Single and combined replacements in a nanobody against a bacterial RNA-binding protein

The target was an RNA-binding protein from Betaproteobacteria, and the sequence used may be only one domain of it. The site posed a mixed chemical problem. Leu27, Leu37 and Leu65 offered greasy surface, best covered by nonpolar side chains, but acidic Glu33 and Asp40 and polar Gln42 lay among them. A loop around Gly26 to Gly29 also exposed backbone groups able to form hydrogen bonds. A binder therefore had to cover the nonpolar surface without leaving the polar groups unsatisfied.

Structures and binding outcomes alike were computed, not measured, so every effect on binding described here is a prediction.

Target sequence: MSPIPATPFALRGEHITLDALLKATGLAGSGGEAKMLIQDGQVQVNGSPETRRGRKLRAGDEVVLGTARVLLQAGPAA

The binder was a nanobody, numbered sequentially along the chain shown rather than by an antibody scheme.

Starting binder sequence: QVQLQESGGGLVQAGGSLRLSCAASGSISSDYTMGWYRQAPGKQREFVAISLGDVTLPAGSVKGRFTISRDNAKNTVYLQMNSLEPEDTAVYYCNVRNIGNNYWGQGTQVTVSA

The predicted pose of the binder on its target:
């Protein structure tokens, strides 16, 4: 078990957009849901609400939605 | 493993109300998102309302008319649908998910007649 409570997410490239992250992790069931969650201010990036669904996320960024916390990490084979 | 059992769909006249229920079997925790989606003929499936922790988020088209709630002791999510309109006619699906797990019900038909 990781010593931190966040779920790690390994990037496959340089970045992932916030809406794509929510879909890839299963925190949102569709693009429309991801858009609404983000635009309603329910999603935090690095401790601040983020309303741009296209916000680019890179290694070291942290995303919070409800009780879920995701930590972006560099991919092992980038 | 989670199995979902939906109930409460049916035929209702415009202006009426229905309450959908979805009971999840198996072990789920408060960090699962539980919610309702719908798909009308010829349209893409759209979210209706979700519940995650203390957060509820109704879709804009149903805000003020539909209320999602959950009973974590019974592993059950509810959708109270008021002021129903013919445009609400669709198959309504229960969904339970977290990171790495995604479960869908078989759907229940809601038909709203003019």
């Amino acid at each position: 078990m990781s010593p931190i409570p966040a779920t790690p997410f390994a990037l496959r490239g340089e970045h992932i957009t916030l809406d794509a992250l929510l879909k890839a992790t299963g925190l949102a069931g569709s693009g429309g849901e991801a858009k609404m969650l983000i635009q309603d201010g329910q999603v935090q990036v690095n401790g601040s609400p983020e309303t741009r669904r296209g916000r680019k996320l890179r290694a070291g960024d942290e995303v919070v939605l409800g009780t879920a916390r995701v930590l972006l990490q560099a991919g092992p084979a980038a | 493993q989670v199995q979902l059992q939906e109930s409460g769909g049916g035929l209702v006249q415009a202006g009426g109300s229905l309450r959908l229920s979805c009971a999840a079997s198996g072990s789920i925790s408060s960090d699962y998102t539980m919610g309702w989606y719908r798909q009308a003929p010829g349209k893409q499936r759209e979210f209706v309302a979700i519940s995650l922790g203390d957060v509820t988020l109704p879709a804009g088209s149903v805000k003020g008319r539909f209320t999602i709630s959950r009973d974590n002791a019974k592993n059950t999510v509810y959708l109270q649908m008021n002021s129903l309109e013919p445009e609400d006619t669709a198959v309504y699906y229960c969904n339970v998910r977290n990171i790495g797990n995604n479960y869908w019900g078989q759907g229940t038909q809601v038909t709203v007649s003019a």

In the starting model, binder Arg97, in the third binding loop (CDR3), formed a salt bridge with target Glu33, and its side chain hydrogen-bonded to the backbone of Gly26 and Leu27. Framework Tyr37 hydrogen-bonded to Glu33, and Phe47 lay against Gly32, Glu33 and Met36. From CDR2, Ile50 contacted Glu33 and Leu37, Leu52 contacted Leu65, Val55 contacted Gln42, and Leu57 contacted Leu37 and Asp40. Each variant below was compared with the running best, which was at first this starting design.

1. The first variant carried I99M, in CDR3. Relative to the running best, I99M was predicted to leave the association with the target essentially unaltered, and it was not carried forward. Ile99 had rested on target Thr7 and Leu27, whereas Met99 rested on Thr25. Arg97 also lost its contact with Ala28. Both side chains are nonpolar and similar in bulk, which may be why the exchange was nearly neutral.

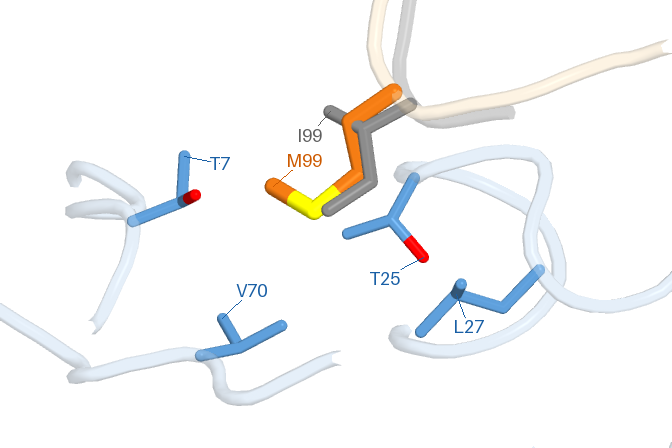
Close-up of I99M with target residues Thr7, Thr25, Leu27 and Val70; the old side chain is gray, the new one orange and the target's residues blue. Only one of the repeated predictions is pictured each time, with dashes for its possible hydrogen bonds; the text follows the consensus of the predictions, so the two can differ.

2. The next variant combined S30N in CDR1 with L52F and V55F in CDR2. In comparison to the running best, the binder carrying all three showed a predicted loss of affinity, and the running best was retained. Before the change, Ser30 had no lasting target contact, Leu52 covered Leu65, and Val55 lay on Gln42. The new side chains could not be placed reliably in the model, so their contacts cannot be read. Two bulky phenylalanines may have been hard to accommodate, but the replacements were not separated.

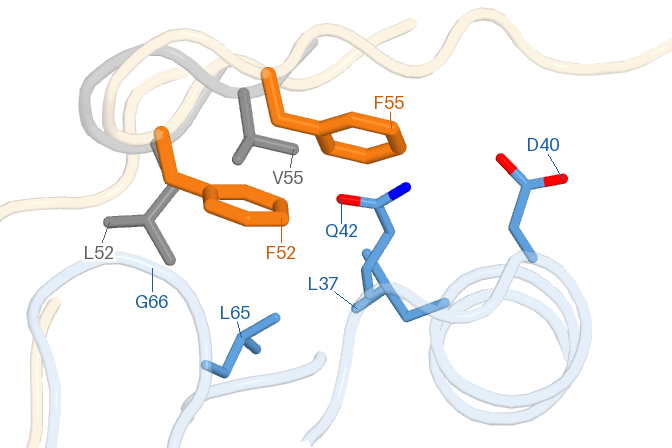
Close-up of L52F and V55F with target residues Leu37, Asp40, Gln42, Leu65 and Gly66.

3. T33V in CDR1 and P58Y in CDR2 were introduced together. The pair appeared to improve predicted binding by a large margin, and this variant became the running best. Thr33 had only grazed target Leu27, while Val33 settled against it. Tyr58 made slight contact with Met36, where Pro58 had made none that lasted. Elsewhere, the backbone of Ser30 gained a hydrogen bond to Thr67, and Val55 extended onto Leu65 and Gly66. In exchange, Ile50 lost Glu33, Leu57 lost Asp40, and Arg97 lost its bond to the Leu27 backbone. A nonpolar valine suits a leucine surface better than threonine does, a plausible part of the gain, although the share of each replacement is unknown.

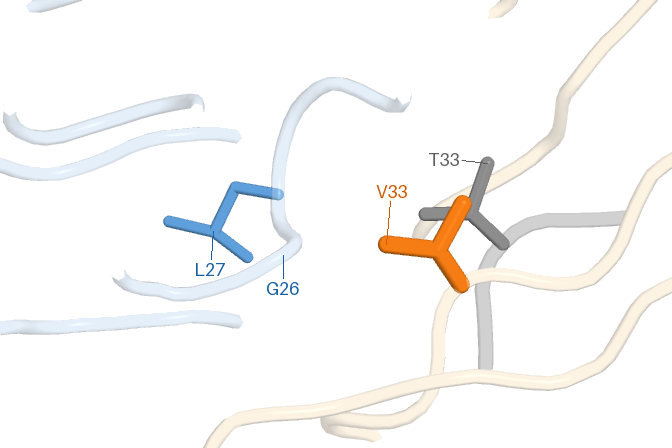
Close-up of T33V with target residues Gly26 and Leu27.

4. D31F in CDR1 was combined with L52F in CDR2. Should the binder carry both, its affinity was predicted to fall sharply, and neither was kept. Asp31 had brushed Thr7 and Thr67, and Phe31 brushed only Thr67. Phe52 held Leu65 and added Leu37 and Gly66. Around them, however, the Ser30 backbone bond to Thr67, the Thr56 backbone bond to Gln42 and the contact of Val55 with Leu65 all disappeared. The larger rings may have displaced these neighbors, so that extra contact at position 52 did not compensate.

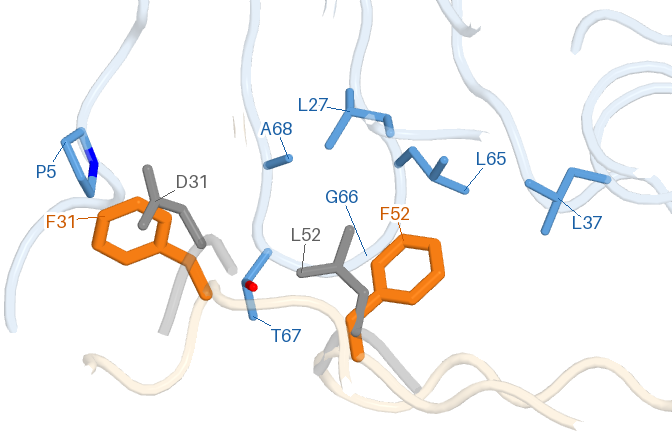
Close-up of L52F and D31F with target residues Pro5, Leu27, Leu37, Leu65, Gly66, Thr67 and Ala68.

5. This variant carried D31G and V33L in CDR1 and V55M in CDR2. Together they left the binder a weaker one by prediction, and the running best stood. Gly31 kept a faint touch on Thr67 but lost Thr7. Leu33 only grazed Leu27, which Val33 had covered. Met55 held Gln42 and reached Leu37 but gave up Leu65 and Gly66. Ile50 regained Glu33, Leu57 regained Asp40, and Leu52 gained Gly66, while the backbone bonds from Thr56 to Gln42 and from Ile99 to Thr25 were lost. Longer nonpolar side chains may have fitted less well at positions 33 and 55, though the effects cannot be divided.

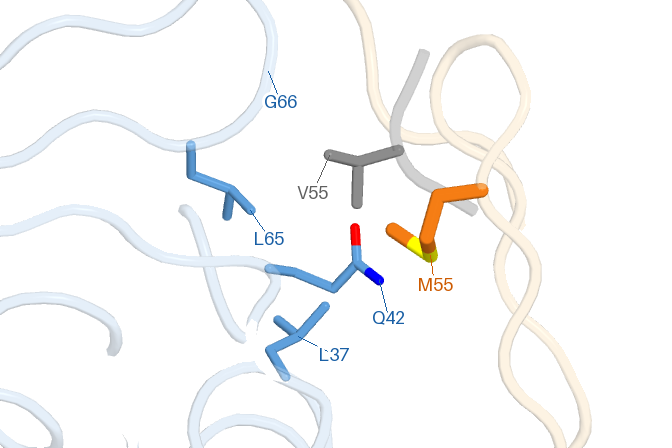
Close-up of V55M with target residues Leu37, Gln42, Leu65 and Gly66.

6. V33I was tested alone. The interface after V33I was predicted to be less stable than that of the running best, and valine was retained. Ile33 still lay against Leu27, so the direct contact survived. Leu52 gained Gly66, Ile99 gained Leu27, and Arg97 regained its bond to the Leu27 backbone. Against this, Val55 lost Gly66, and the backbone bonds from Thr56 to Gln42 and from Ile99 to Thr25 were broken. Isoleucine is only slightly larger than valine, which suggests that space here was tight.

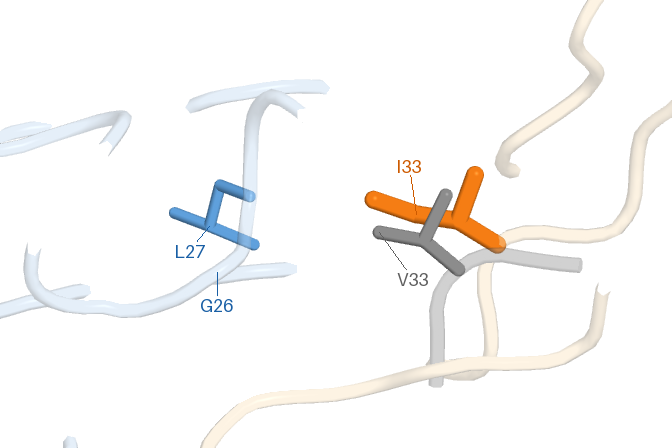
Close-up of V33I with target residues Gly26 and Leu27.

7. I50V, L52F and Y58H, all in CDR2, were introduced together. Relative to the running best, this combination was predicted to weaken the association greatly, and it was set aside. Ile50 had lightly touched Leu27, Glu33 and Leu37, Leu52 had covered Leu65, and Tyr58 had grazed Met36. None of the three new side chains had a dependable modeled position, so the contacts give no explanation, and the loss cannot be assigned to any one of them.

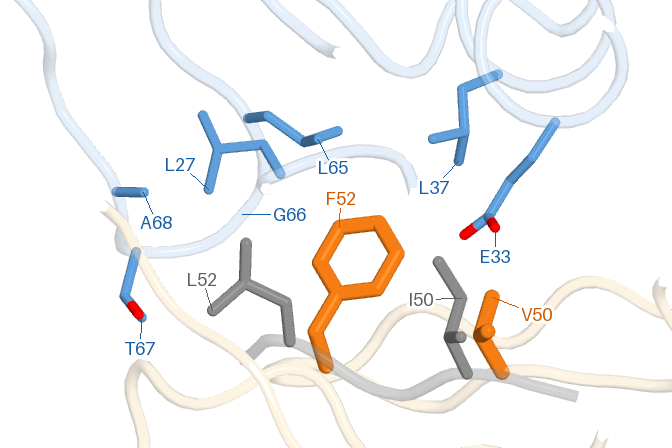
Close-up of L52F and I50V with target residues Leu27, Glu33, Leu37, Leu65, Gly66, Thr67 and Ala68.

8. I99M was tried again, now beside Val33 and Tyr58. In comparison to the running best, the binder carrying I99M showed a predicted gain in affinity, and Met99 was carried forward. Both Ile99 and Met99 lay on Thr7 and Thr25 and formed a backbone-to-backbone hydrogen bond with Thr25. The listed contacts were identical and so do not explain the gain. The same replacement had been neutral in the starting design, which suggests that its effect depended on the surrounding residues.

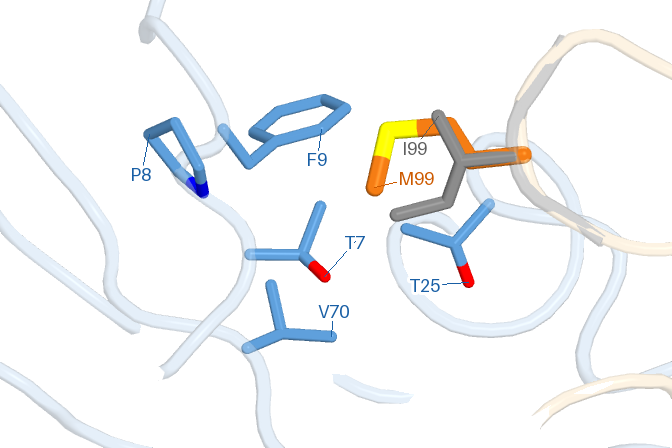
Close-up of I99M with target residues Thr7, Pro8, Phe9, Thr25 and Val70.

9. L57F, in CDR2, was tested alone. It appeared to impair predicted binding severely, and leucine stayed. Leu57 had rested on Glu33, Met36 and Leu37. Phe57 kept Met36 and Leu37 but exchanged Glu33 for Asp40, and the Thr56 backbone bond to Gln42 was lost. The rigid, wider ring was probably too large for a place that leucine filled well.

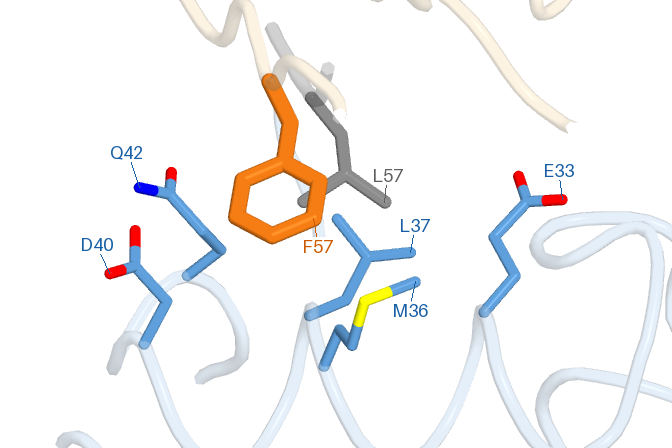
Close-up of L57F with target residues Glu33, Met36, Leu37, Asp40 and Gln42.

10. V55T, also in CDR2, was tested alone. Should the binder carry V55T, its affinity was predicted to fall, and valine was kept. Val55 had lain on Leu65 and Gly66. Thr55 kept Leu65, added Gln42, and formed a side-chain hydrogen bond to the backbone of Gly66. Threonine is close to valine in size but more polar, so the cost of placing a hydroxyl group beside Leu65 may have outweighed the added bond.

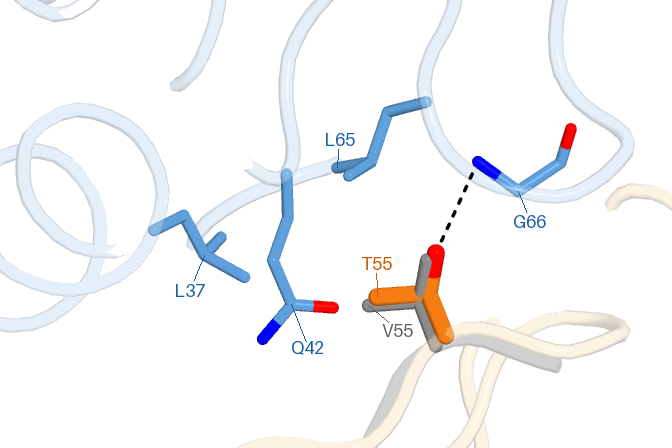
Close-up of V55T with target residues Leu37, Gln42, Leu65 and Gly66.

11. V33K in CDR1 was paired with V55S in CDR2. The two left the binder a much weaker one by prediction, and both were dropped. Val33 had covered Leu27, and Val55 had covered Leu65 and Gly66. Neither new side chain could be positioned with confidence. A charged lysine and a small polar serine are poor substitutes for valine on nonpolar surface, a likely but unseparated cause.

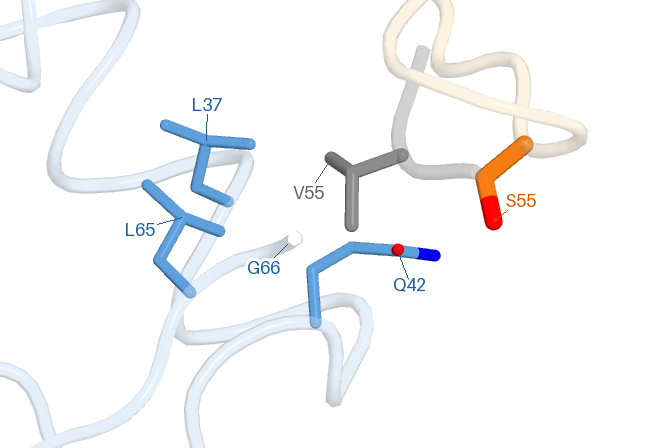
Close-up of V55S with target residues Leu37, Gln42, Leu65 and Gly66.

12. S30D in CDR1 was paired with V55T in CDR2. The interface carrying both was predicted to be less stable than that of the running best, which was left unchanged. Asp30 preserved the backbone hydrogen bond to Thr67. Thr55 kept Leu65, contacted and hydrogen-bonded to Gln42, and bonded to the Gly66 backbone. Leu52 gained Gly66, while Leu57 lost Glu33. V55T alone had already been unfavorable, so the loss need not reflect S30D, whose own effect remained unknown.

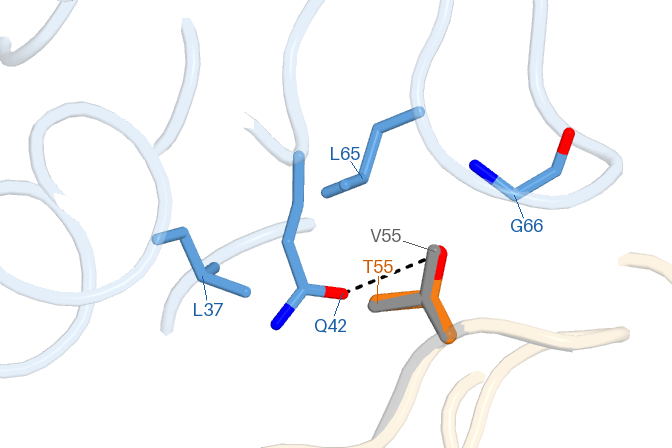
Close-up of V55T with target residues Leu37, Gln42, Leu65 and Gly66.

13. N98Q, in CDR3, was tested alone. Relative to the running best, N98Q was predicted to weaken the association, and asparagine remained. Asn98 had lightly touched Thr25 and Gly26, and Gln98 touched only Thr25. The two side chains carry the same amide group, so the greater length of glutamine is the likelier source of the loss.

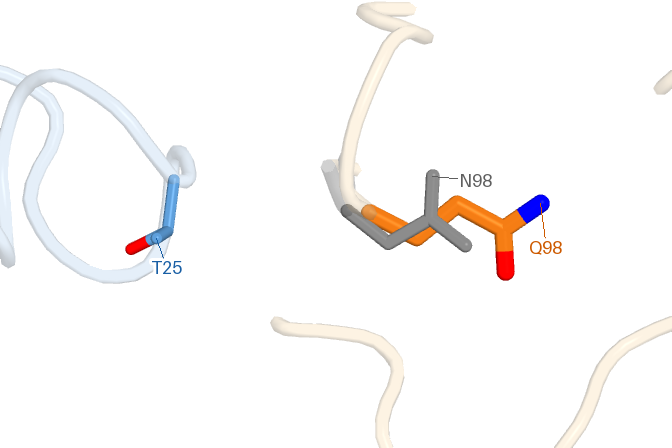
Close-up of N98Q with target residue Thr25.

14. D54S, in CDR2, was tested alone. In comparison to the running best, the binder carrying D54S showed essentially no predicted change in affinity, and the replacement was not adopted. Asp54 had only skimmed Gly66, and Ser54 had no lasting contact. The position appeared peripheral, and the negative charge of aspartate seemed to contribute little.

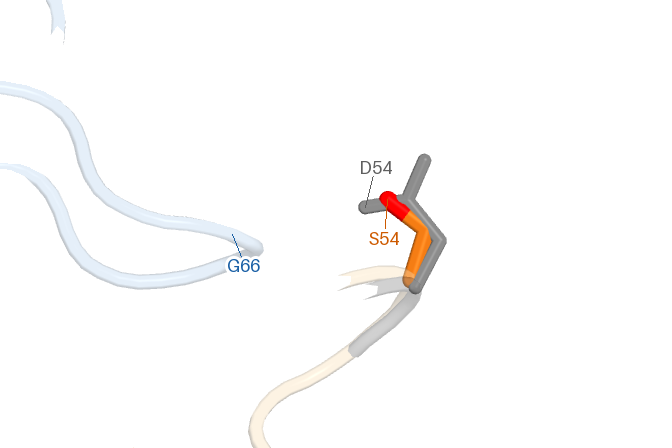
Close-up of D54S with target residue Gly66.

15. I50N and L57G, both in CDR2, were introduced together. They appeared to impair predicted binding severely, and the running best was kept. Ile50 had rested on Leu37, whereas Asn50 turned to Glu33, with a hydrogen bond. Gly57 lost every lasting contact that Leu57 had made with Glu33, Met36 and Leu37. Tyr37 exchanged its packing on Glu33 for Gly29, Arg97 gained Ala28 and Gly29, and the Thr56 backbone bond to Gln42 was lost. The new polar bond probably did not repay the nonpolar coverage removed.

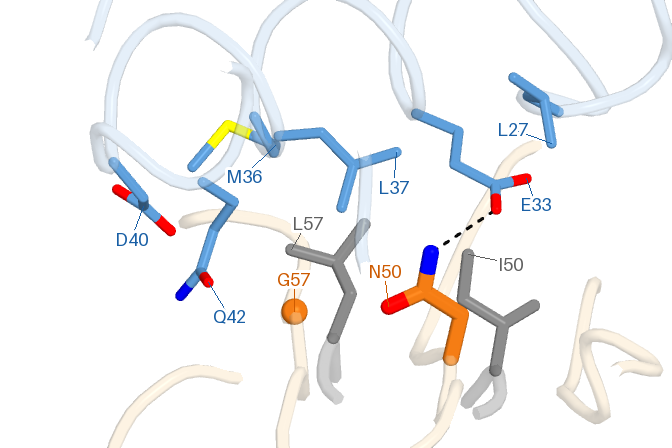
Close-up of L57G and I50N with target residues Leu27, Glu33, Met36, Leu37, Asp40 and Gln42.

16. This variant carried V33T in CDR1, V55I in CDR2 and N101L in CDR3. Should the binder carry all three, its affinity was predicted to fall steeply, and none was retained. Thr33 had no lasting contact, so the cover on Leu27 from this position was lost. Ile55 moved from Leu65 and Gly66 to Gln42, and position 101 made no lasting contact before or after. Ile50 gained Glu33, and Met99 gained Leu27 and Val70. The backbone bonds of Ser30 to Thr67 and Thr56 to Gln42 were lost, as was the packing of Tyr37 on Glu33. Reduced nonpolar cover is a reasonable explanation, but the contributions were not separated.

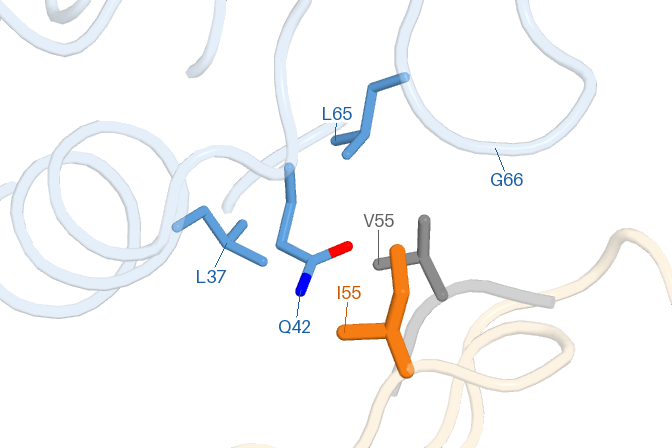
Close-up of V55I with target residues Leu37, Gln42, Leu65 and Gly66.

17. I28V and D31T in CDR1 were combined with G100Y in CDR3. The three left the binder a stronger one by prediction, and the variant became the running best. Position 28 had no lasting contact with either residue. Asp31 had grazed Thr67, and Thr31 grazed both Ile4 and Thr67. Gly100 had made no lasting contact, but Tyr100 lay against Thr7. The added aromatic surface may have helped, though no variant isolated it from the other two replacements.

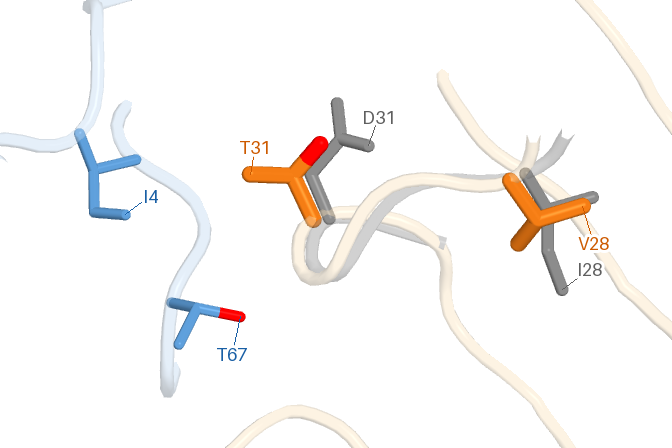
Close-up of D31T and I28V with target residues Ile4 and Thr67.

18. L52Y in CDR2 was paired with R97K in CDR3. The interface carrying both was predicted to be far less stable than that of the running best, and neither was accepted. Leu52 had covered Leu65. Arg97 had formed a salt bridge with Glu33, packed on Gly26, and hydrogen-bonded through its side chain to the Gly26 backbone. Neither new side chain had a trustworthy modeled position. Lysine keeps the positive charge but has fewer hydrogen-bonding groups than arginine, which may have mattered; the part played by Tyr52 is unresolved.

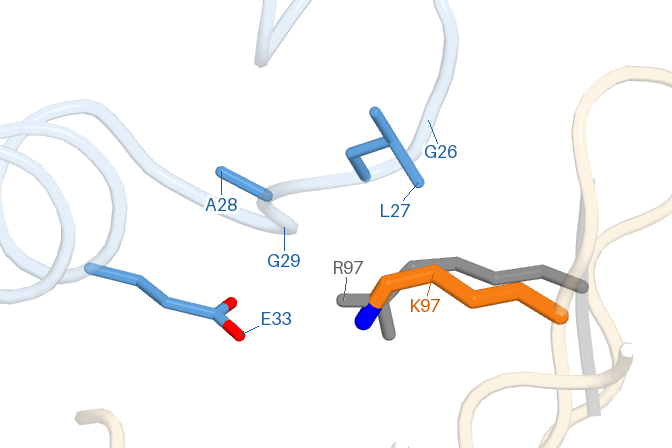
Close-up of R97K with target residues Gly26, Leu27, Ala28, Gly29 and Glu33.

The overall best was therefore the variant of paragraph 17, which carried I28V, D31T, T33V, P58Y, I99M and G100Y relative to the start and was predicted to bind far better than it.

Final binder sequence: QVQLQESGGGLVQAGGSLRLSCAASGSVSSTYVMGWYRQAPGKQREFVAISLGDVTLYAGSVKGRFTISRDNAKNTVYLQMNSLEPEDTAVYYCNVRNMYNNYWGQGTQVTVSA

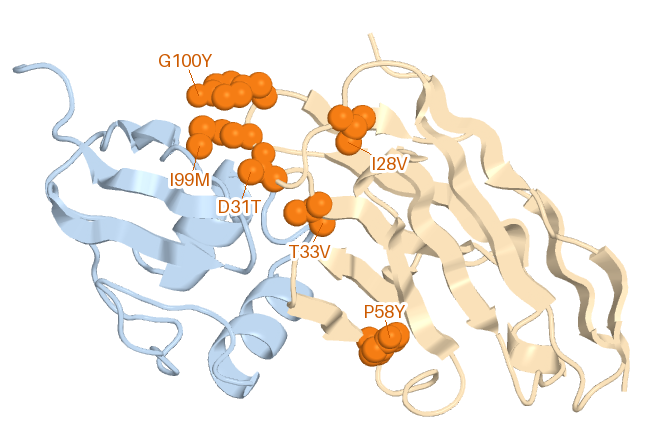
The whole final complex, with the target pale blue, the binder pale orange, and the side chains that differ from the start shown as orange spheres.

What this target wants from a binder, as far as the predictions show, is compact nonpolar cover combined with a few well-placed polar contacts. At position 33 they favored valine against target Leu27. Isoleucine alone was worse, and leucine, lysine and threonine appeared only in weaker combinations. At position 55 they favored valine against Leu65 and Gly66. Threonine was worse alone despite its added hydrogen bond, and no combination with another residue there did better.

Leucine was favored at position 57, against Met36 and Leu37, and phenylalanine there was strongly unfavorable. Leucine at 52, facing Leu65, and isoleucine at 50, facing Leu37, also seem worth keeping, although their alternatives were tested only in combinations.

For the polar contacts, the predictions support keeping Arg97, which joins Glu33 to the Gly26 backbone, with the caution that lysine was never tested there alone. Tyr37 also hydrogen-bonds to Glu33 but was never varied. Backbone bonds from positions 30, 56 and 99 to Thr67, Gln42 and Thr25 accompany the final interface, and several weaker variants lost one or more of them.

At the edges, methionine at 99 was favored once Val33 and Tyr58 were present, asparagine at 98 was preferred to glutamine, and position 54 tolerated serine. Tyr58, Thr31 and Tyr100 arrived in favorable combinations, so their separate value is unproven. The main things to avoid are oversized side chains in the close-fitting CDR2 positions, and polar replacements where valine covers leucine, even when they offer a new hydrogen bond.